# Fitting a nanobody to a Pseudomonas immunity-domain protein

One leucine stands out on our target, the immunity protein 45 domain-containing protein from Pseudomonas: it sits in a loop, surrounded by side chains of the starting nanobody.

Target: MEGVKLVDSLAPAITRGQIFRLPARWPYEEIVEFMVVDIPDEQYGHSIAVASGNKAGLLVVRLPVESCFSGTREISREWLIENWAKWVYPDCPVGNVYLFKQTDVPSNLIER

Starting binder: QWQLVESGGGLVQAGGSLRLSCTASGFTFSNYEFAWYRQTAGNEREWVAFITDDGTTYYAKSVKGRFTISRDNAKNTVYLQMNSLKPEDTAVYYCATEPSTDYYDTETHWGQGTPVTVSS

In silico complex, binder last:
């Protein structure tokens, strides 16, 4: 696992396009990635969708408005840590979830 | 290799101001995001402020309106301007950083801290 653990990140808010990488079990692969997506609804905060494997593109959850960092629609990291098992994926303890910030195009594909 | 050095802490009376600095070396500063945390004895570190690589800022409720985080990429320095200080702001203040993307480095880094005391 690379990246910073969700529980150890310095960022107070989790934003659209950021990725969770985590160990998983069937029907996911052994490692699955979820992505924060921006499909706003007046009743909900951000959604989380599967970003990897044969389930990619499927919705994991629409988070409640309580998930929002104060004064924003961004996900509060503290709320997400406290509520991970209830809302996102209880089969992976939140302490094993890795956070990846917005990914740029890999540098080996860009001439420098 | 990696180094964060805080400075600017000290003793100040309530209602006063201090400006903390965090100078970074050993990495490409503009690819990193920065936080200020503070800690009192016997307690967990408390988040204070955060600034992204593009300059977006976030503040804890207890300091919003009084503290301002900023960065100067030319000087590899992050600042915390602390105004209207209260005795409850007394703590050791830590600068911390992590990459804005996953391609360069995946670890968080912490400074050694600078103490701030606000007397009544």

Every structure and outcome here is a computed prediction, with no laboratory measurement behind it. Numbering runs sequentially along each chain, without an antibody scheme.

That leucine, target L10, meets binder A35, Y37, F50, A96, E98, T108 and W110. Binder W47 and Y58 cover target P12 and F69, while binder E33 and E98 form salt bridges with target K101. Each variant is compared with its parent, the best design so far.

## P99L and S100R

Problem: What happens when two CDR3 side chains grow?

Solution: The variant is expected to be a weaker binder. Both original residues graze target K101, and the variant cannot be placed reliably. Losing proline's rigidity may matter, but neither edit is isolated.

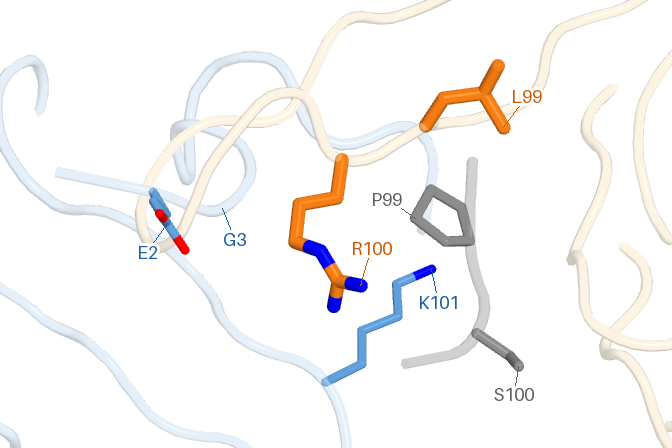
P99L and S100R overlaid on the parent's pose near target E2, G3 and K101, with old side chains gray, new ones orange and target residues blue. Here and below, any dashes link polar atoms that lie close in one sampled model; some don't hold up in repeat predictions, and the text doesn't count them.

## T101R

Problem: How does arginine fare at CDR3 position 101?

Solution: It brings a large predicted gain, and this variant becomes the parent. Threonine only brushes target Q102, whereas the long, positive arginine lies against it and forms a salt bridge with target D104. Binder P99 and T106 also gain contacts with target V4 and E2, respectively.

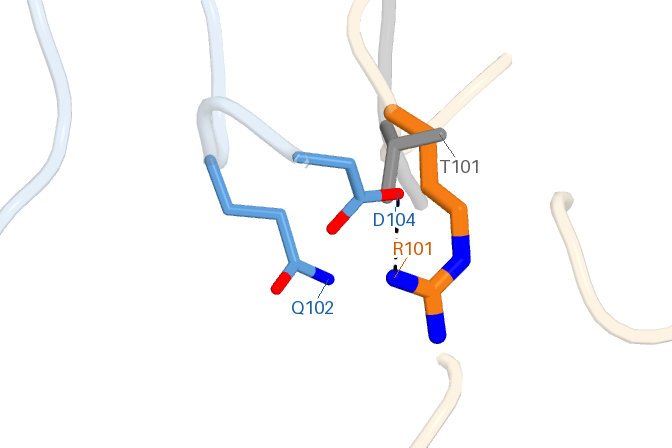
T101R with target Q102 and D104.

## F50W, Y58E, Y104H and T106L

Problem: What follows from editing CDR2 and CDR3 together?

Solution: The calculation strongly disfavors the variant and finds no dependable pose. In the parent, F50 covers target L10, A11 and P12, and Y58 hydrogen-bonds to target E74. Tryptophan might crowd the loop and glutamate might repel E74, though the CDR3 edits could contribute.

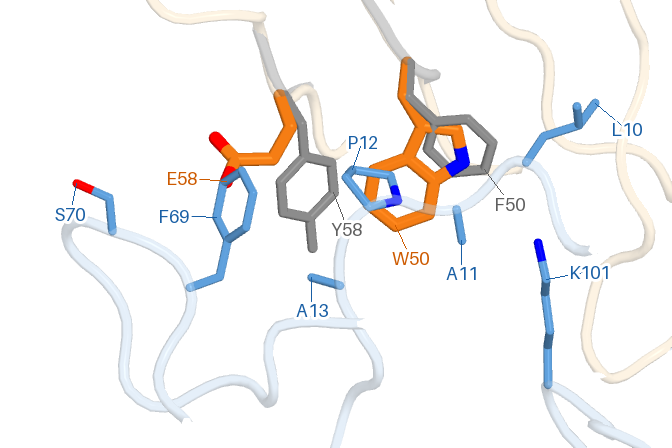
F50W and Y58E overlaid on the parent's pose near target L10, P12 and F69.

## R101A and T106G

Problem: What does trimming two CDR3 side chains do?

Solution: It is expected to reduce affinity. Alanine gives up the salt bridge to target D104, glycine gives up the packing against target E2, and binder P99 leaves target V4. This fits a useful role for arginine, although glycine may also loosen the loop.

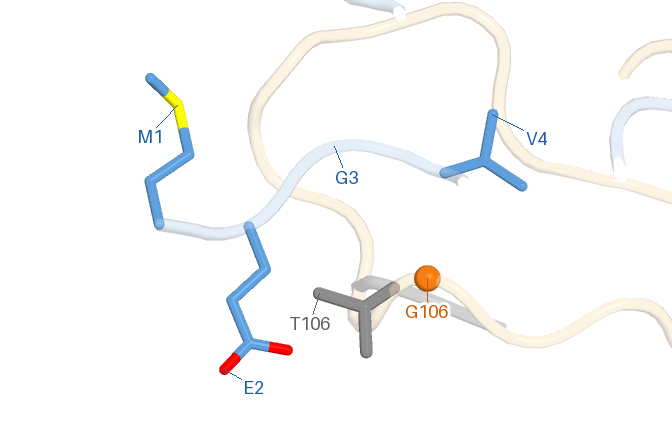
T106G with target M1, E2, G3 and V4.

## D102Y

Problem: Suppose a CDR3 aspartate becomes tyrosine. Which way does the prediction move?

Solution: It shows a large loss. Aspartate has no consistent partner in this parent, while tyrosine rests against target L99, F100 and K101. The added contacts do not explain the result; perhaps aspartate supports a better loop shape.

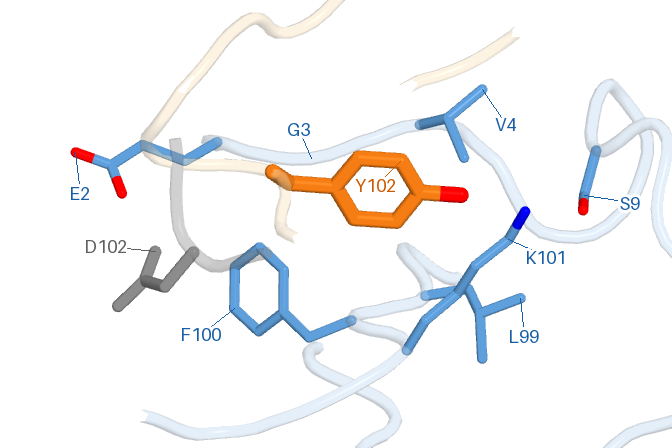
D102Y with target L99, F100 and K101.

## Y58S and Y104W

Problem: What if a CDR2 tyrosine shrinks while a CDR3 tyrosine grows?

Solution: We expect a much weaker binder, and its placement is uncertain. Binder Y58 spans target P12, A13, F69 and E74, while binder Y104 has no lasting contact. Removing the Y58 ring is therefore the likelier cause, though it is not tested alone.

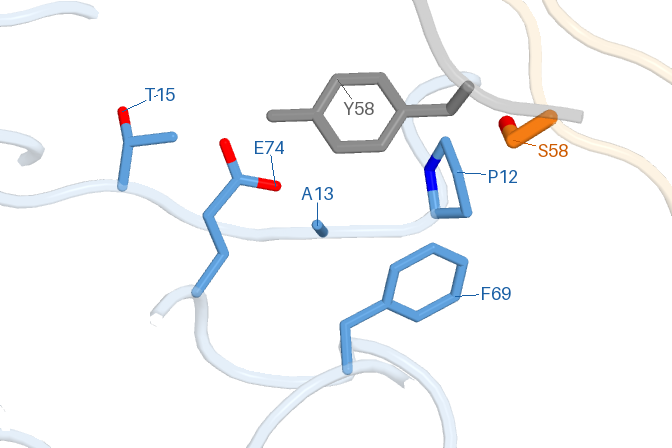
Y58S with target P12, A13, F69 and E74.

## E33D, Y103S, T106N and T108P

Problem: How does a shorter CDR1 acid fare alongside three CDR3 edits?

Solution: The combination is favored by the calculation and becomes the parent. Binder D33 keeps the salt bridge to target K101, and position 103 stays peripheral. N106 hydrogen-bonds to the backbone of target E2 and meets G3 and V4, while P108 retains target L10 and picks up V4 as binder P99 releases it. A closer fit to the target's N-terminal stretch may explain the group's effect.

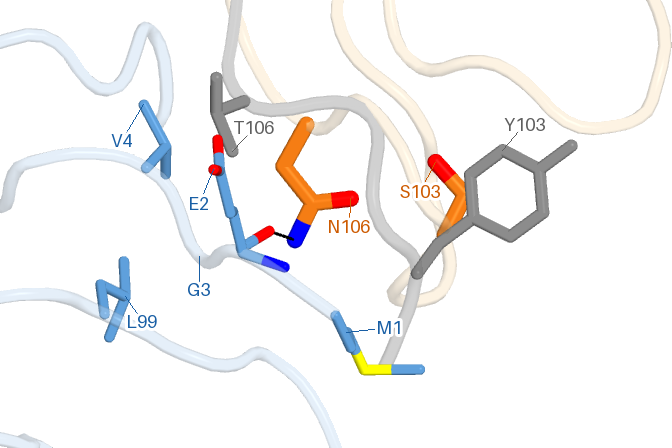
T106N and Y103S with target M1, E2, G3 and V4.

## S103F

Problem: Does an aromatic ring at CDR3 position 103 matter?

Solution: Predicted affinity is essentially unchanged, so the parent stays. Serine and phenylalanine both merely skim target M1, suggesting little surface for a ring to bury. Binder R101 trades its hydrogen bond with target Q102 for a salt bridge with target D104.

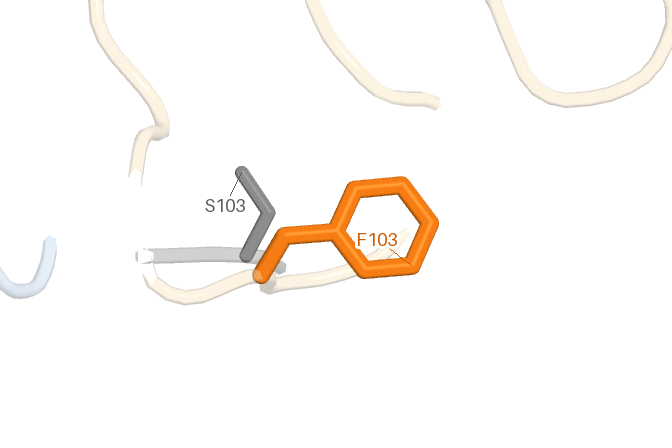
S103F, with no target residue close enough to draw.

## D33W, A96M, R101T and Y104N

Problem: What comes of enlarging two side chains and shrinking two others across CDR1 and CDR3?

Solution: The predicted loss is large, and no reliable pose emerges. The edits remove the D33 charge that pairs with target K101 and the arginine that bonds to target Q102. Methionine may also crowd target L10 where alanine fits, but we cannot separate these effects.

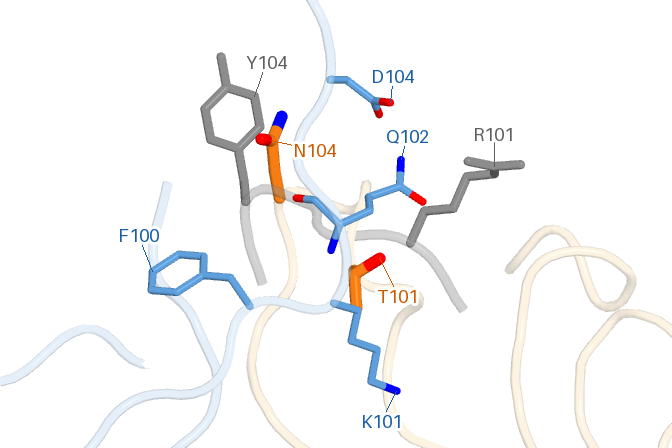
R101T and Y104N overlaid on the parent's pose near target F100, K101, Q102 and D104.

## E98Q, R101T, D102Y and S103T

Problem: How does CDR3 fare with fewer charged residues?

Solution: These edits are expected to reduce affinity sharply, leaving the pose unresolved. Binder E98 hydrogen-bonds to target S9 and the L10 backbone and pairs with target K101. Glutamine could keep hydrogen bonds but cannot form that salt bridge. D102Y, already disfavored alone in an earlier parent, is another suspect.

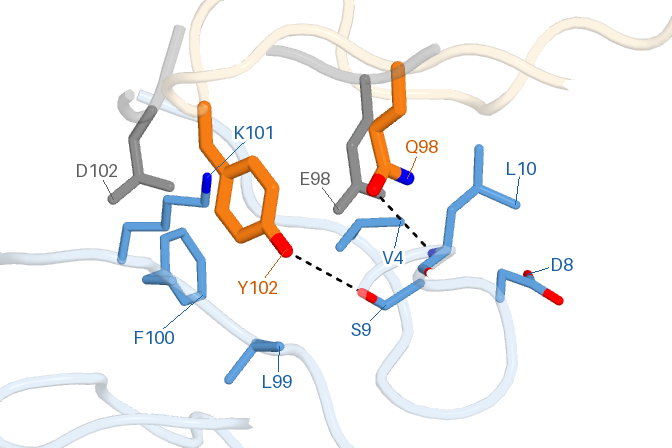
E98Q and D102Y with target S9, L10, F100 and K101.

## Y104D and D105M

Problem: What if a CDR3 aspartate moves back one position and methionine takes its place?

Solution: The pair is expected to enhance affinity and is carried forward. Binder position 104 loses its faint contact with target E2, and M105 only grazes target G3 and V4, so the effect may be indirect. Elsewhere, binder D53 bonds to target Q102, R101 pairs with target D104, and P108 reaches target D8, although hydrogen bonds from binder P99 and D102 to target K101 disappear.

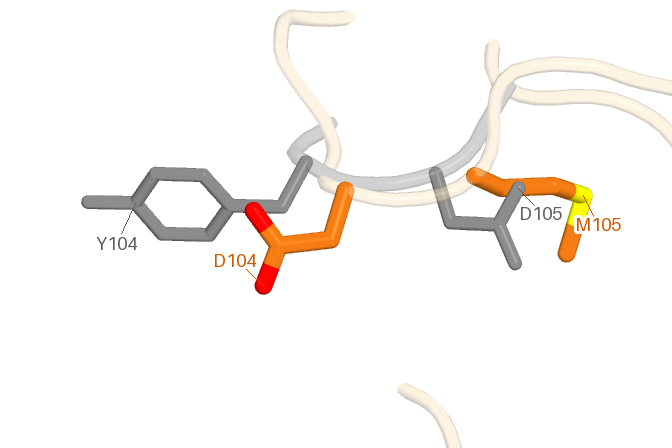
Y104D and D105M, with no target residue close enough to draw.

## Y58R, Y59F, S100I and S103I

Problem: What results from replacing two CDR2 tyrosines and two CDR3 serines?

Solution: The variant is strongly disfavored by the calculation. R58 gains a salt bridge with target E74 but loses target A13. I100 keeps the backbone bond to target Q102, while binder D53 and R101 lose their hydrogen bonds to it. The new charge pair apparently cannot offset the other changes.

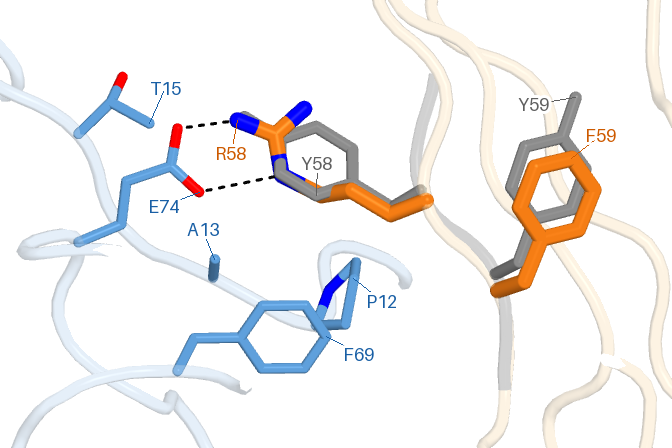
Y58R and Y59F with target P12, A13, F69 and E74.

## E98S and D102G

Problem: What happens when two CDR3 acids become small and neutral?

Solution: A much weaker binder is expected, with no trustworthy pose. Glycine removes a possible repulsion between binder D102 and target E2. Serine, however, lacks the reach and charge with which E98 joins target S9, L10 and K101, plausibly the greater cost.

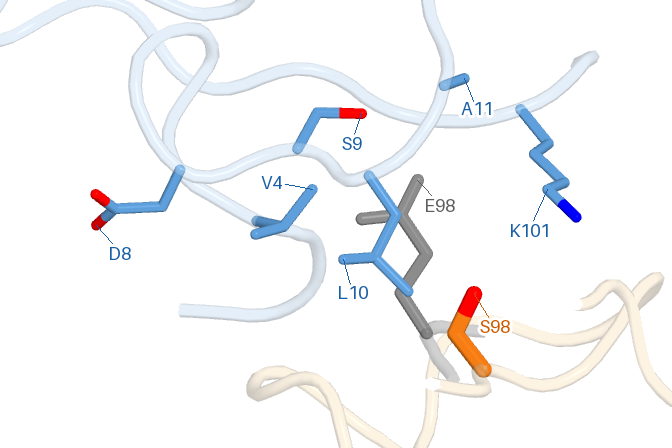
E98S with target S9, L10 and K101.

## D33E, S103Y, N106T and P108S

Problem: How do three starting residues and a serine at 108 behave in this parent?

Solution: They give a predicted loss. E33 still pairs with target K101, and Y103 gains target F100. S108 keeps target L10 but loses proline's contacts with target V4 and D8, which suggests, without proving, that the compact ring helps here.

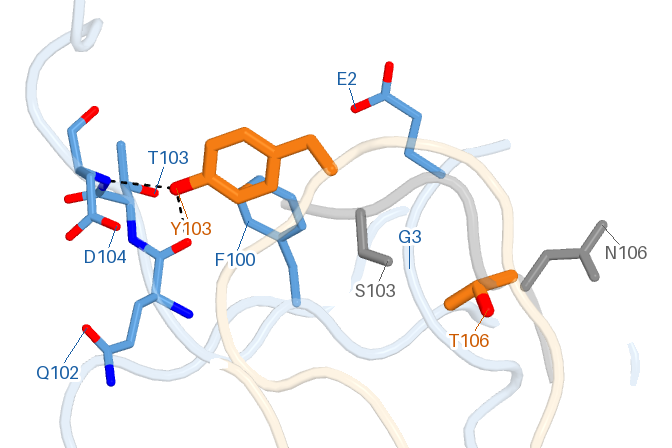
S103Y and N106T with target E2, G3 and F100.

## D33G, F50N, D53E and N106Y

Problem: What do we get from edits in all three CDRs?

Solution: We get a steep predicted loss and no settled pose. Glycine cannot pair with target K101, and polar asparagine seems a poor substitute for F50 against target L10, A11 and P12. Lengthening D53 may also disturb its bond to target Q102.

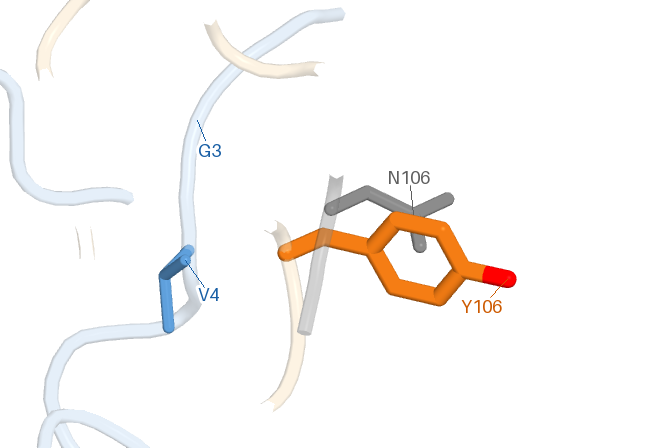
N106Y overlaid on the parent's pose near target G3 and V4.

## F50M and D102I

Problem: How do methionine in CDR2 and isoleucine in CDR3 compare with the parent's residues?

Solution: They are expected to reduce affinity greatly, and the variant cannot be positioned with confidence. Flexible methionine may cover target L10, A11 and P12 less well than a flat ring. Alternatively, binder D102 may matter despite lying near the like-charged target E2, since every variant replacing it is disfavored.

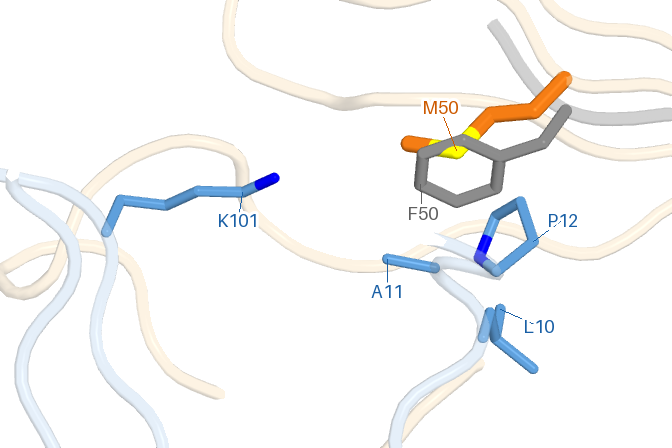
F50M with target L10, A11, P12 and K101.

## F50Y

Problem: What does a hydroxyl on this CDR2 ring change?

Solution: The calculation rates it about level with the parent, which we keep. Tyrosine preserves the packing against target L10, A11 and P12 and adds a hydrogen bond to target K101. That bond may only repay the cost of taking the hydroxyl out of water.

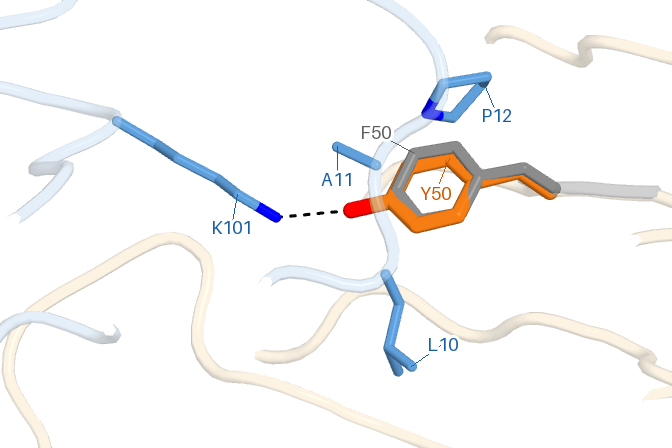
F50Y with target L10, A11, P12 and K101.

## What this target wants

The best design carries E33D, T101R, Y103S, Y104D, D105M, T106N and T108P. Its interface is confidently modelled, and it is expected to be a much stronger binder than the start.

Final binder: QWQLVESGGGLVQAGGSLRLSCTASGFTFSNYDFAWYRQTAGNEREWVAFITDDGTTYYAKSVKGRFTISRDNAKNTVYLQMNSLKPEDTAVYYCATEPSRDSDMNEPHWGQGTPVTVSS

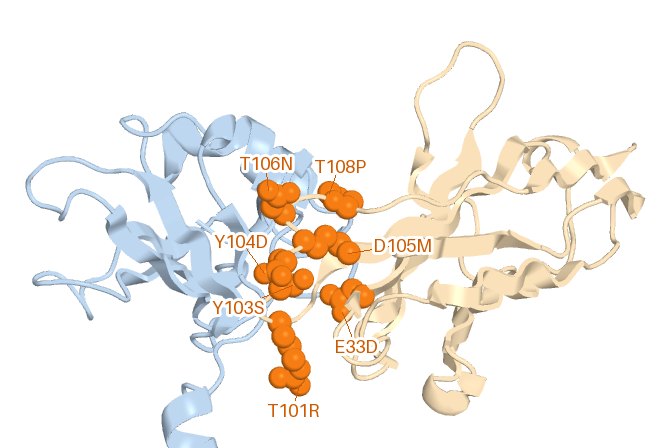
The final complex, with the target pale blue, the binder pale orange and side chains that differ from the start as orange spheres.

The predictions favor a nonpolar enclosure for target L10, built from small binder residues A35, A96 and P108 and aromatic Y37, F50 and W110, with tyrosine also tolerated at 50. Binder W47 and Y58 extend this aromatic surface over target P12 and F69.

Beside it, they favor matched charges: acids at binder 33 and 98 for target K101, and arginine at binder 101 for target Q102 and D104, the one edit that gives a predicted gain alone. Binder D53 and the S100 backbone add hydrogen bonds to target Q102, while position 103 accepts serine or phenylalanine.

They disfavor tyrosine at binder 102, and variants that lose the six-membered side chain of phenylalanine or tyrosine at 50, the tyrosine at 58, or either acid facing target K101. Apart from D102Y, those warnings come from combined edits, so each position's share remains an inference.